# Mutating a helical minibinder against ribosomal protein uL24

A tryptophan on a short stretch of helix marked the binding site on large ribosomal subunit protein uL24 from Candidatus Marsarchaeota. The binder was a 63-residue design with two helices. All structures, and the effect of every mutation, were computed rather than measured.

Target sequence: MVLSAKPSKQRKALYNLPWHKAIKLMSAPLSKELRQRFSVKSIPVRVNDSVKIVSGGYKGRSGKVVRVDVKRRLVFIEGITEMSQKGKTKLVGIHVSNIMITKLDLSDKYRRQILERKGVSAEIIQKEIEEAEKAESQSKSTTTQSQSKEQTEIEKEVHG

Starting binder sequence: DDEEEYKAELRAMFYAMLADAVEVMQLLEEAREEGDEEYVEELLEILDDMMDFYILYKQVIEQ

Modelled complex:
């Protein structure tokens, strides 16, 4: 007879594995809206998630995650930069404990499968993907149009 | 530390996870044969966490 470890001892060992601890420590809470829609409280932060900083010196800032550092538990957010000592602009590392996820990146099929296993319906997931893709396209187009319209109006006033 | 050492540490962690996946899959099979549905659900959650780590690892290494 093969003896197996008791489930509670096996569970503690499985949760102490370095990779497992690392991913669990990268978890950030979902926004109130996302928690209500997905019935999920927190999830490991990933590149392309949208986050809001909820504490610390950059509280109130938000943006899309462009890089993560699992060892230091940092996320780097698009547009949140500081001047380095050498005068170059670099991304600021924000600790995951200071952020809240406001929009999930659901482009990866494995993340969608994880959410489905947590009880999120495939319909809700697909609607979120479609809304995110549509909002991204509209946001880029609207921002470009608004900037172009603003520049055109200024040129009219100068020339006219 | 430096970016190459960070990536090397993350890669080592990923390969350790792959080895752990073999053990988790065997534990899952055993738990299903024993009818231990609570342990089956716990092991499936561990597999989900492996998928989460893989996705994060892929994003870091491929950037």
């Amino acid at each position: 007879m093969v003896l197996s470890a008791k489930p509670s001892k096996q569970r503690k060992a499985l949760y102490n594995l370095p990779w497992h601890k690392a991913i669990k420590l990268m978890s950030a809470p979902l926004s109130k809206e996302l928690r209500q829609r997905f019935s999920v409280k927190s999830i490991p932060v990933r590149v392309n998630d949208s986050v809001k900083i909820v504490s610390g010196g950059y509280k109130g800032r938000s943006g899309k995650v462009v890089r993560v550092d699992v060892k230091r538990r940092l996320v780097f957010i698009e547009g949140i930069t500081e001047m380095s000592q050498k005068g170059k602009t670099k991304l600021v590392g924000i600790h995951v404990s200071n952020i809240m996820i406001t929009k999930l990146d659901l482009s990866d099929k494995y993340r969608r499968q994880i959410l489905e296993r947590k009880g999120v319906s495939a319909e809700i997931i697909q609607k979120e993907i479609e809304e995110a893709e549509k909002a991204e396209s509209q946001s880029k187009s609207t921002t470009t149009q608004s900037q172009s319209k603003e520049q055109t109006e200024i040129e009219k006033e100068v020339h006219g | 530390d430096d970016e190459e050492e960070y990536k090397a540490e993350l890669r080592a962690m990923f390969y350790a996870m792959l080895a752990d996946a073999v053990e988790v899959m065997q534990l899952l099979e055993e738990a299903r044969e024993e009818g231990d549905e609570e342990y089956v659900e716990e092991l499936l959650e561990i597999l989900d966490d492996m998928m989460d780590f893989y996705i994060l690892y892929k994003q870091v290494i491929e950037q």

Each mutant was built on the baseline, the best design so far, and replaced it only by outperforming it. All mutations were in the binder.

## 1. D49->E

Binder D49, in helix 2, hydrogen-bonded to target H20 and formed a salt bridge with K24. D49->E was predicted to weaken binding. No reliable pose emerged. The charge was unchanged, so the extra methylene may have carried the carboxylate past its partners.

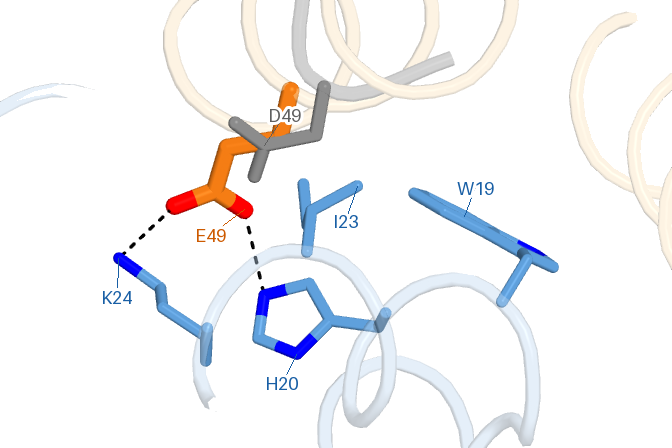
D49->E near target H20 and K24, with the old side chain gray, the new one orange and target residues blue. Only one of the repeated predictions is pictured each time, with dashes for its possible hydrogen bonds; some don't hold up in repeat predictions, and the text doesn't count them.

## 2. Q59->D

Binder Q59, late in helix 2, lay against target R46 and V47 and hydrogen-bonded to the V47 backbone. Under Q59->D, the modelled interface became stronger, and this mutant became the baseline. Aspartate stayed against V47 and formed a salt bridge with R46, the likely source of the gain.

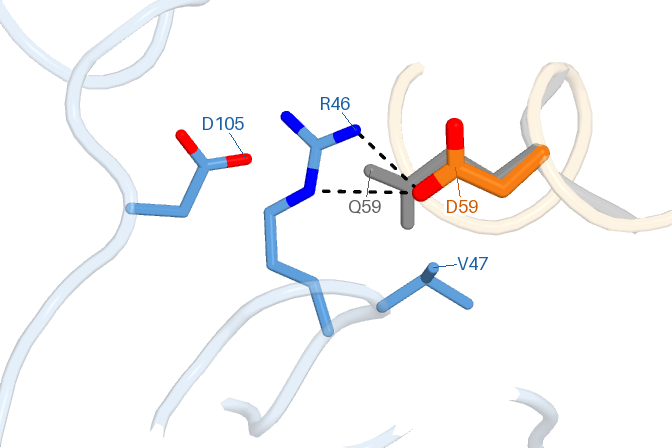
Q59->D beside target R46 and V47.

## 3. E9->R + M17->I + M50->I + F53->Y

Binder E9 paired with target K71, while M17, M50 and F53 surrounded target W19, with F53 also touching I23. This set was predicted to underperform the baseline by a wide margin. Its placement was uncertain. Charge reversal beside K71 and reshaping around W19 were both plausible causes.

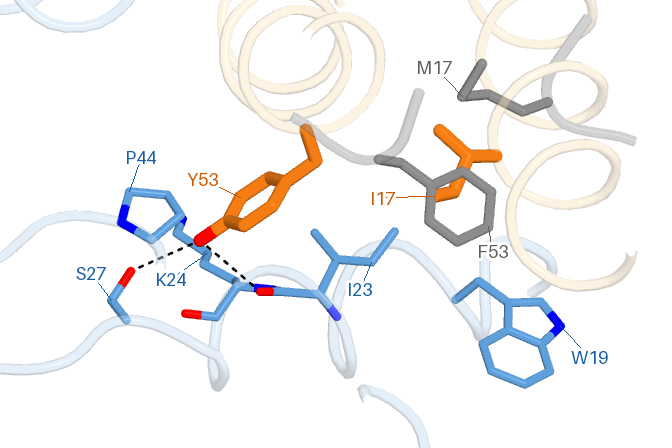
F53->Y and M17->I near target W19 and I23.

## 4. D52->Y

Binder D52, midway along helix 2, rested on target I23 and P44. The computed outcome of D52->Y was strongly negative for binding. The complex could not be modelled with confidence, perhaps because the rigid ring was too bulky there.

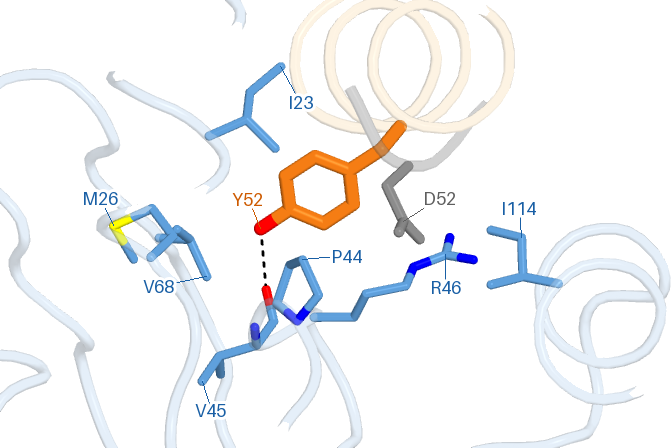
D52->Y among target I23, P44 and R46.

## 5. Y39->L

Binder Y39, early in helix 2, lay against target R11. Y39->L was predicted to weaken binding. Leucine only grazed target P7, and the binder shifted: L56 gained contact with target P44, but Y6 and E9 lost their bonds to target V70 and K71. The aromatic ring may have helped hold the binder in register.

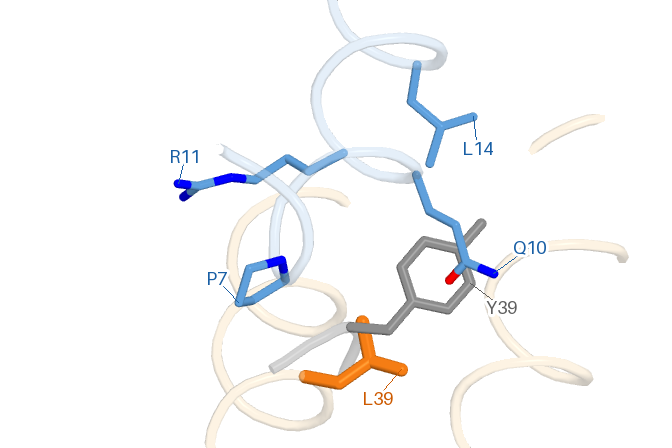
Y39->L near target P7 and R11.

## 6. D52->M

Methionine was next tried in place of binder D52, which touched target I23 and P44. The modelled interface became neither stronger nor weaker, and D52 was retained. Methionine contacted target I43, P44 and I114. The charge thus seemed dispensable, and a flexible chain apparently fitted where tyrosine had not.

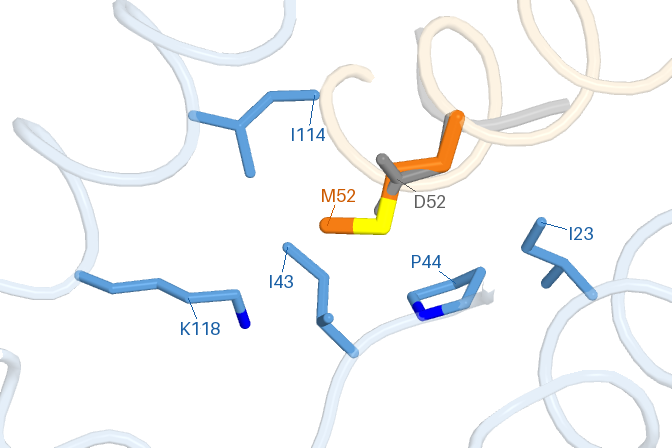
D52->M against target I43, P44 and I114.

## 7. M17->L

Binder M17, in helix 1, leaned on target W19. M17->L fell far short of the baseline in predicted binding. No dependable pose was found. Leucine is also hydrophobic, so its branched shape may have fitted the indole ring poorly.

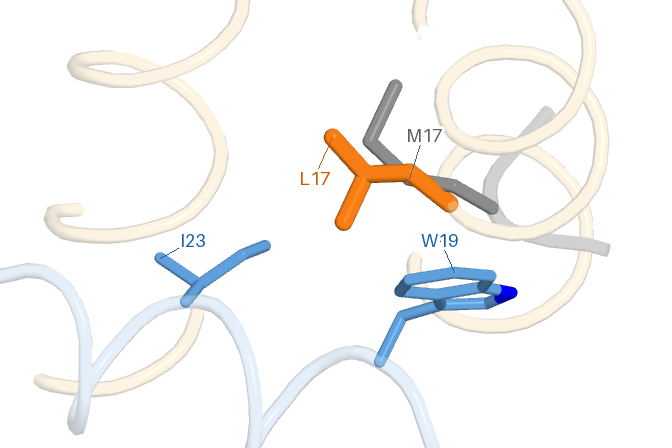
M17->L beside target W19 and I23.

## 8. Y6->N + D48->Q + F53->Y + L56->I

Binder Y6 touched target D69, K71 and the V70 backbone, and D48 contacted I114 and paired with R117. Binder F53 covered target W19 and I23, while L56 met I23, M26 and V70. The computed outcome was heavily negative for binding.

Binder N6 lost K71, Q48 lost I114 and the salt bridge, and I56 lost V70, whereas Y53 kept its partners. These losses probably outweighed new contacts elsewhere, though none was tested alone.

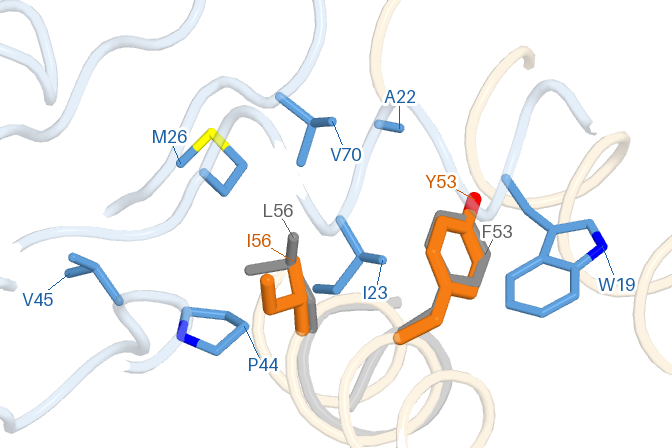
L56->I and F53->Y near target W19, I23, M26 and V70.

## 9. D59->L

Binder D59 formed a salt bridge with target R46 and touched V47. D59->L was predicted to weaken binding greatly. Leucine merely brushed V47, and binder Y6 and L56 lost contacts too. Since aspartate and glutamine had both fared better, this site appeared to need a polar partner.

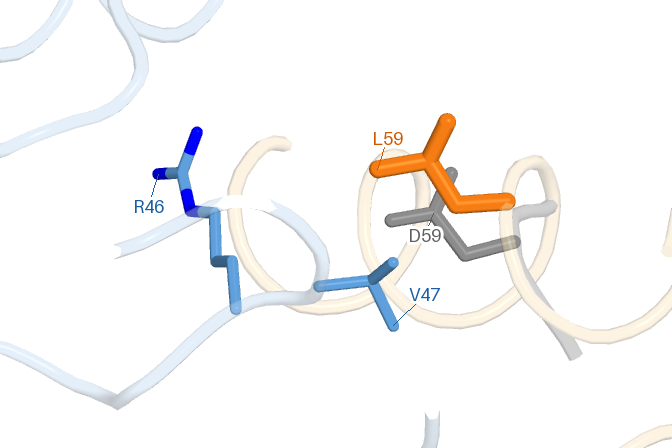
D59->L beside target R46 and V47.

## 10. E9->V + D36->N + D49->A + D59->E

Binder E9, loop residue D36, D49 and D59 formed salt bridges with target K71, R11, K24 and R46, respectively. Under this set, the predicted interface became much weaker. No convincing pose remained. Removing several acids facing a basic surface was a likely cause, but individual effects could not be separated.

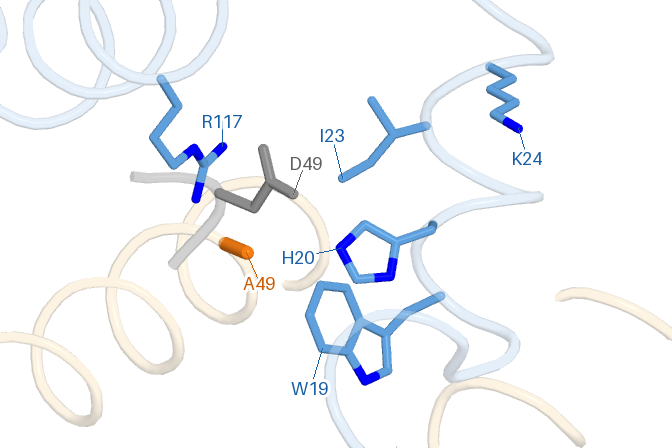
D49->A near target H20 and K24.

## 11. M17->Q

Glutamine was substituted for binder M17, a neighbour of target W19. In the prediction, M17->Q underperformed the baseline severely. The binding mode was unresolved. Glutamine is unbranched near the backbone but polar; together with the leucine result, this suggested that both methionine's shape and its hydrophobicity mattered.

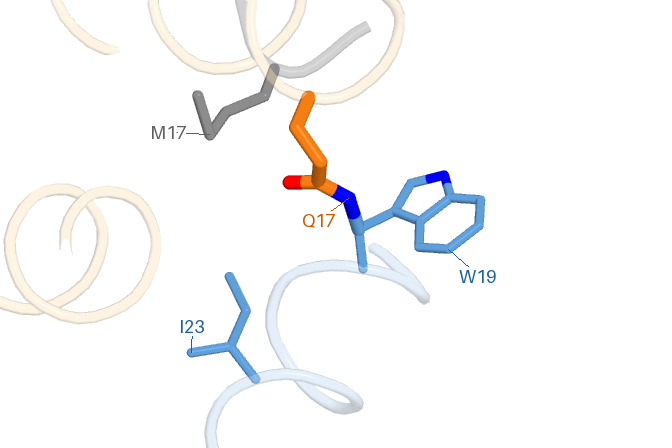
M17->Q beside target W19 and I23.

## 12. L10->P

Binder L10, within helix 1, touched target V70. The computed outcome of L10->P was sharply negative for binding. No trustworthy complex resulted. Proline cannot donate a backbone hydrogen bond and probably disrupted the helix.

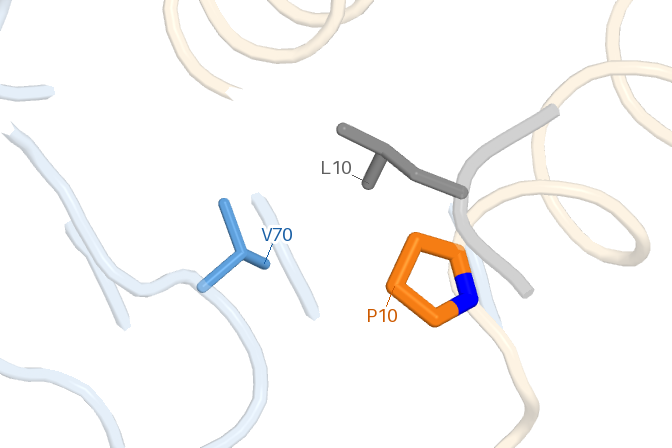
L10->P next to target V70.

## 13. D20->Q + D36->F + E42->S + I55->L

Binder D20 touched target L17 and hydrogen-bonded to W19, while D36 and E42 paired with R11. Binder I55 nestled among target R46, D108, Y110 and R111. The set was predicted to weaken binding substantially. Its pose was unreliable. Losing acids around R11 and W19 may have contributed, as may the altered branching at position 55.

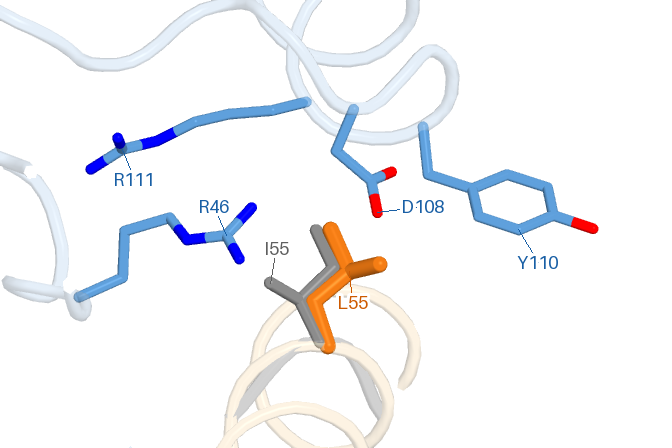
I55->L, overlaid on the baseline pose, among target R46, D108, Y110 and R111.

## 14. L56->R

Binder L56, in helix 2, sat against target I23, M26 and V70. Under L56->R, the computed interface became far weaker. The binder had no well-defined placement. A long, charged side chain probably suited this hydrophobic patch poorly, especially with target R46 nearby.

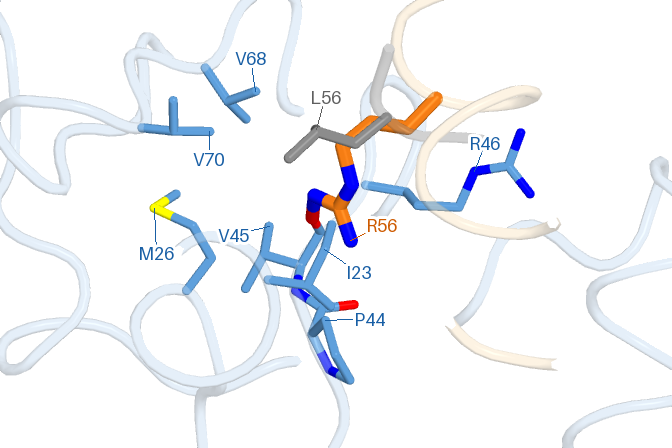
L56->R among target I23, M26, R46 and V70.

## 15. E9->A + E42->L + L43->D + M51->F

Binder E9 and E42 paired with target K71 and R11, L43 grazed L14, and M51 rested on Y110 and I114. The set trailed the baseline considerably in predicted binding.

Binder A9 made no persistent contact. L42 touched target P7 and R11, D43 took over the R11 salt bridge, and F51 kept methionine's partners. Losing the K71 pairing may have mattered, but the contacts did not fully explain so large a drop.

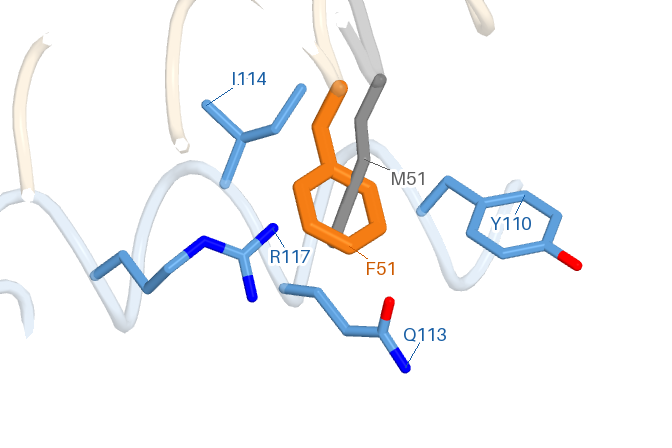
M51->F against target Y110 and I114.

## 16. L10->M + A16->Q + I46->M + Y54->R

Binder L10, I46 and Y54 touched target V70, L14 and Y110, respectively, and A16 had no lasting contact. The computed outcome was positive for binding, and the mutant became the baseline.

Binder M10 and R54 kept their partners, Q16 remained free, and M46 reached target W19 as well as L14. Elsewhere, binder Y6 gained packing on target V70, while K58 lost its salt bridge to target D108. Fuller coverage of W19 was a plausible benefit, although no mutation was isolated.

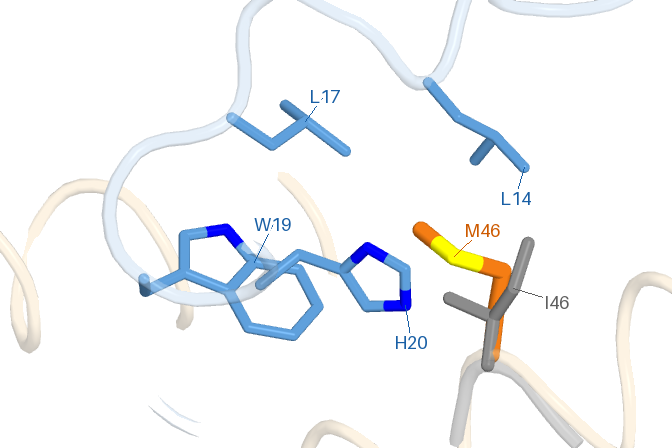
I46->M near target L14 and W19.

## 17. M13->D + D36->Q + E45->Y + D48->F

Binder M13 lay on target P18 and W19, and D36 paired with R11. Binder E45 skimmed target R117, while D48 paired with it and touched I114. The set was predicted to weaken binding drastically. No credible pose was obtained. A charge against W19 and the loss of acids near the arginines could each have been responsible.

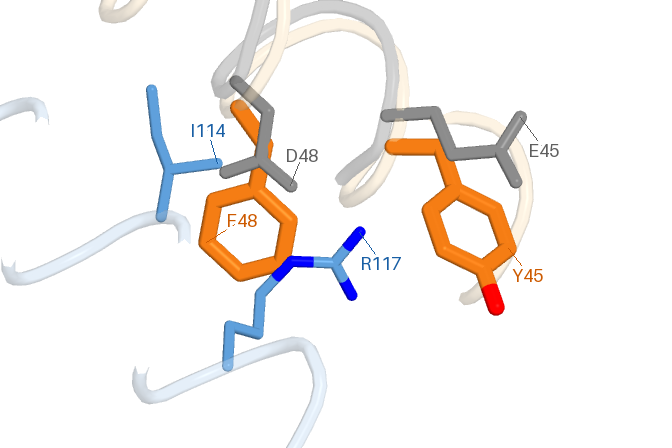
D48->F and E45->Y, overlaid on the baseline pose, near target I114 and R117.

## The final design and what the target favored

Mutant 16 was the best overall, carrying L10->M + A16->Q + I46->M + Y54->R + Q59->D. Its interface was confidently modelled, and its predicted binding was far better than that of the starting design.

Final binder sequence: DDEEEYKAEMRAMFYQMLADAVEVMQLLEEAREEGDEEYVEELLEMLDDMMDFRILYKDVIEQ

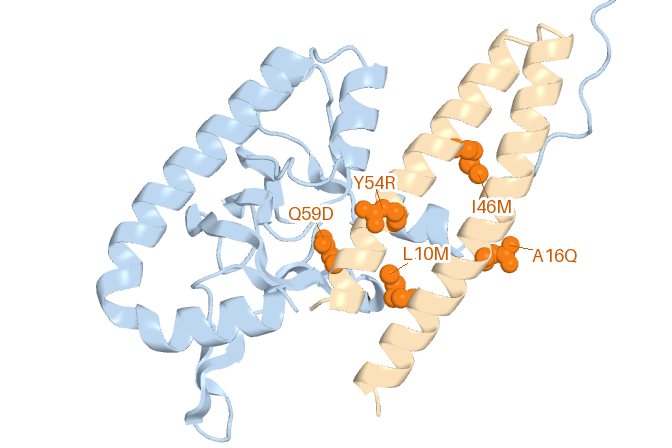
The final complex, with the target pale blue, the binder pale orange and side chains that differ from the start as orange spheres.

The predictions favored a hydrophobic centre bordered by acids. Binder M13, M17, M46, M50 and F53 enclosed target W19, with methionine preferred over leucine or glutamine at 17. Binder M10 and L56 covered target V70, and L56 also met I23 and M26. Aromatic Y39 suited target R11, while position 52 accepted aspartate or methionine.

At the border, aspartate was favored at binder 59, facing target R46, and at 49, facing H20 and K24. Binder E9, D36, E42 and D48 also paired with basic target residues, though they were changed only in combinations. The predictions argued against proline within helix 1, a bulky ring at 52, arginine at 56, leucine at 39 or 59, and stripping acids from this positively charged surface.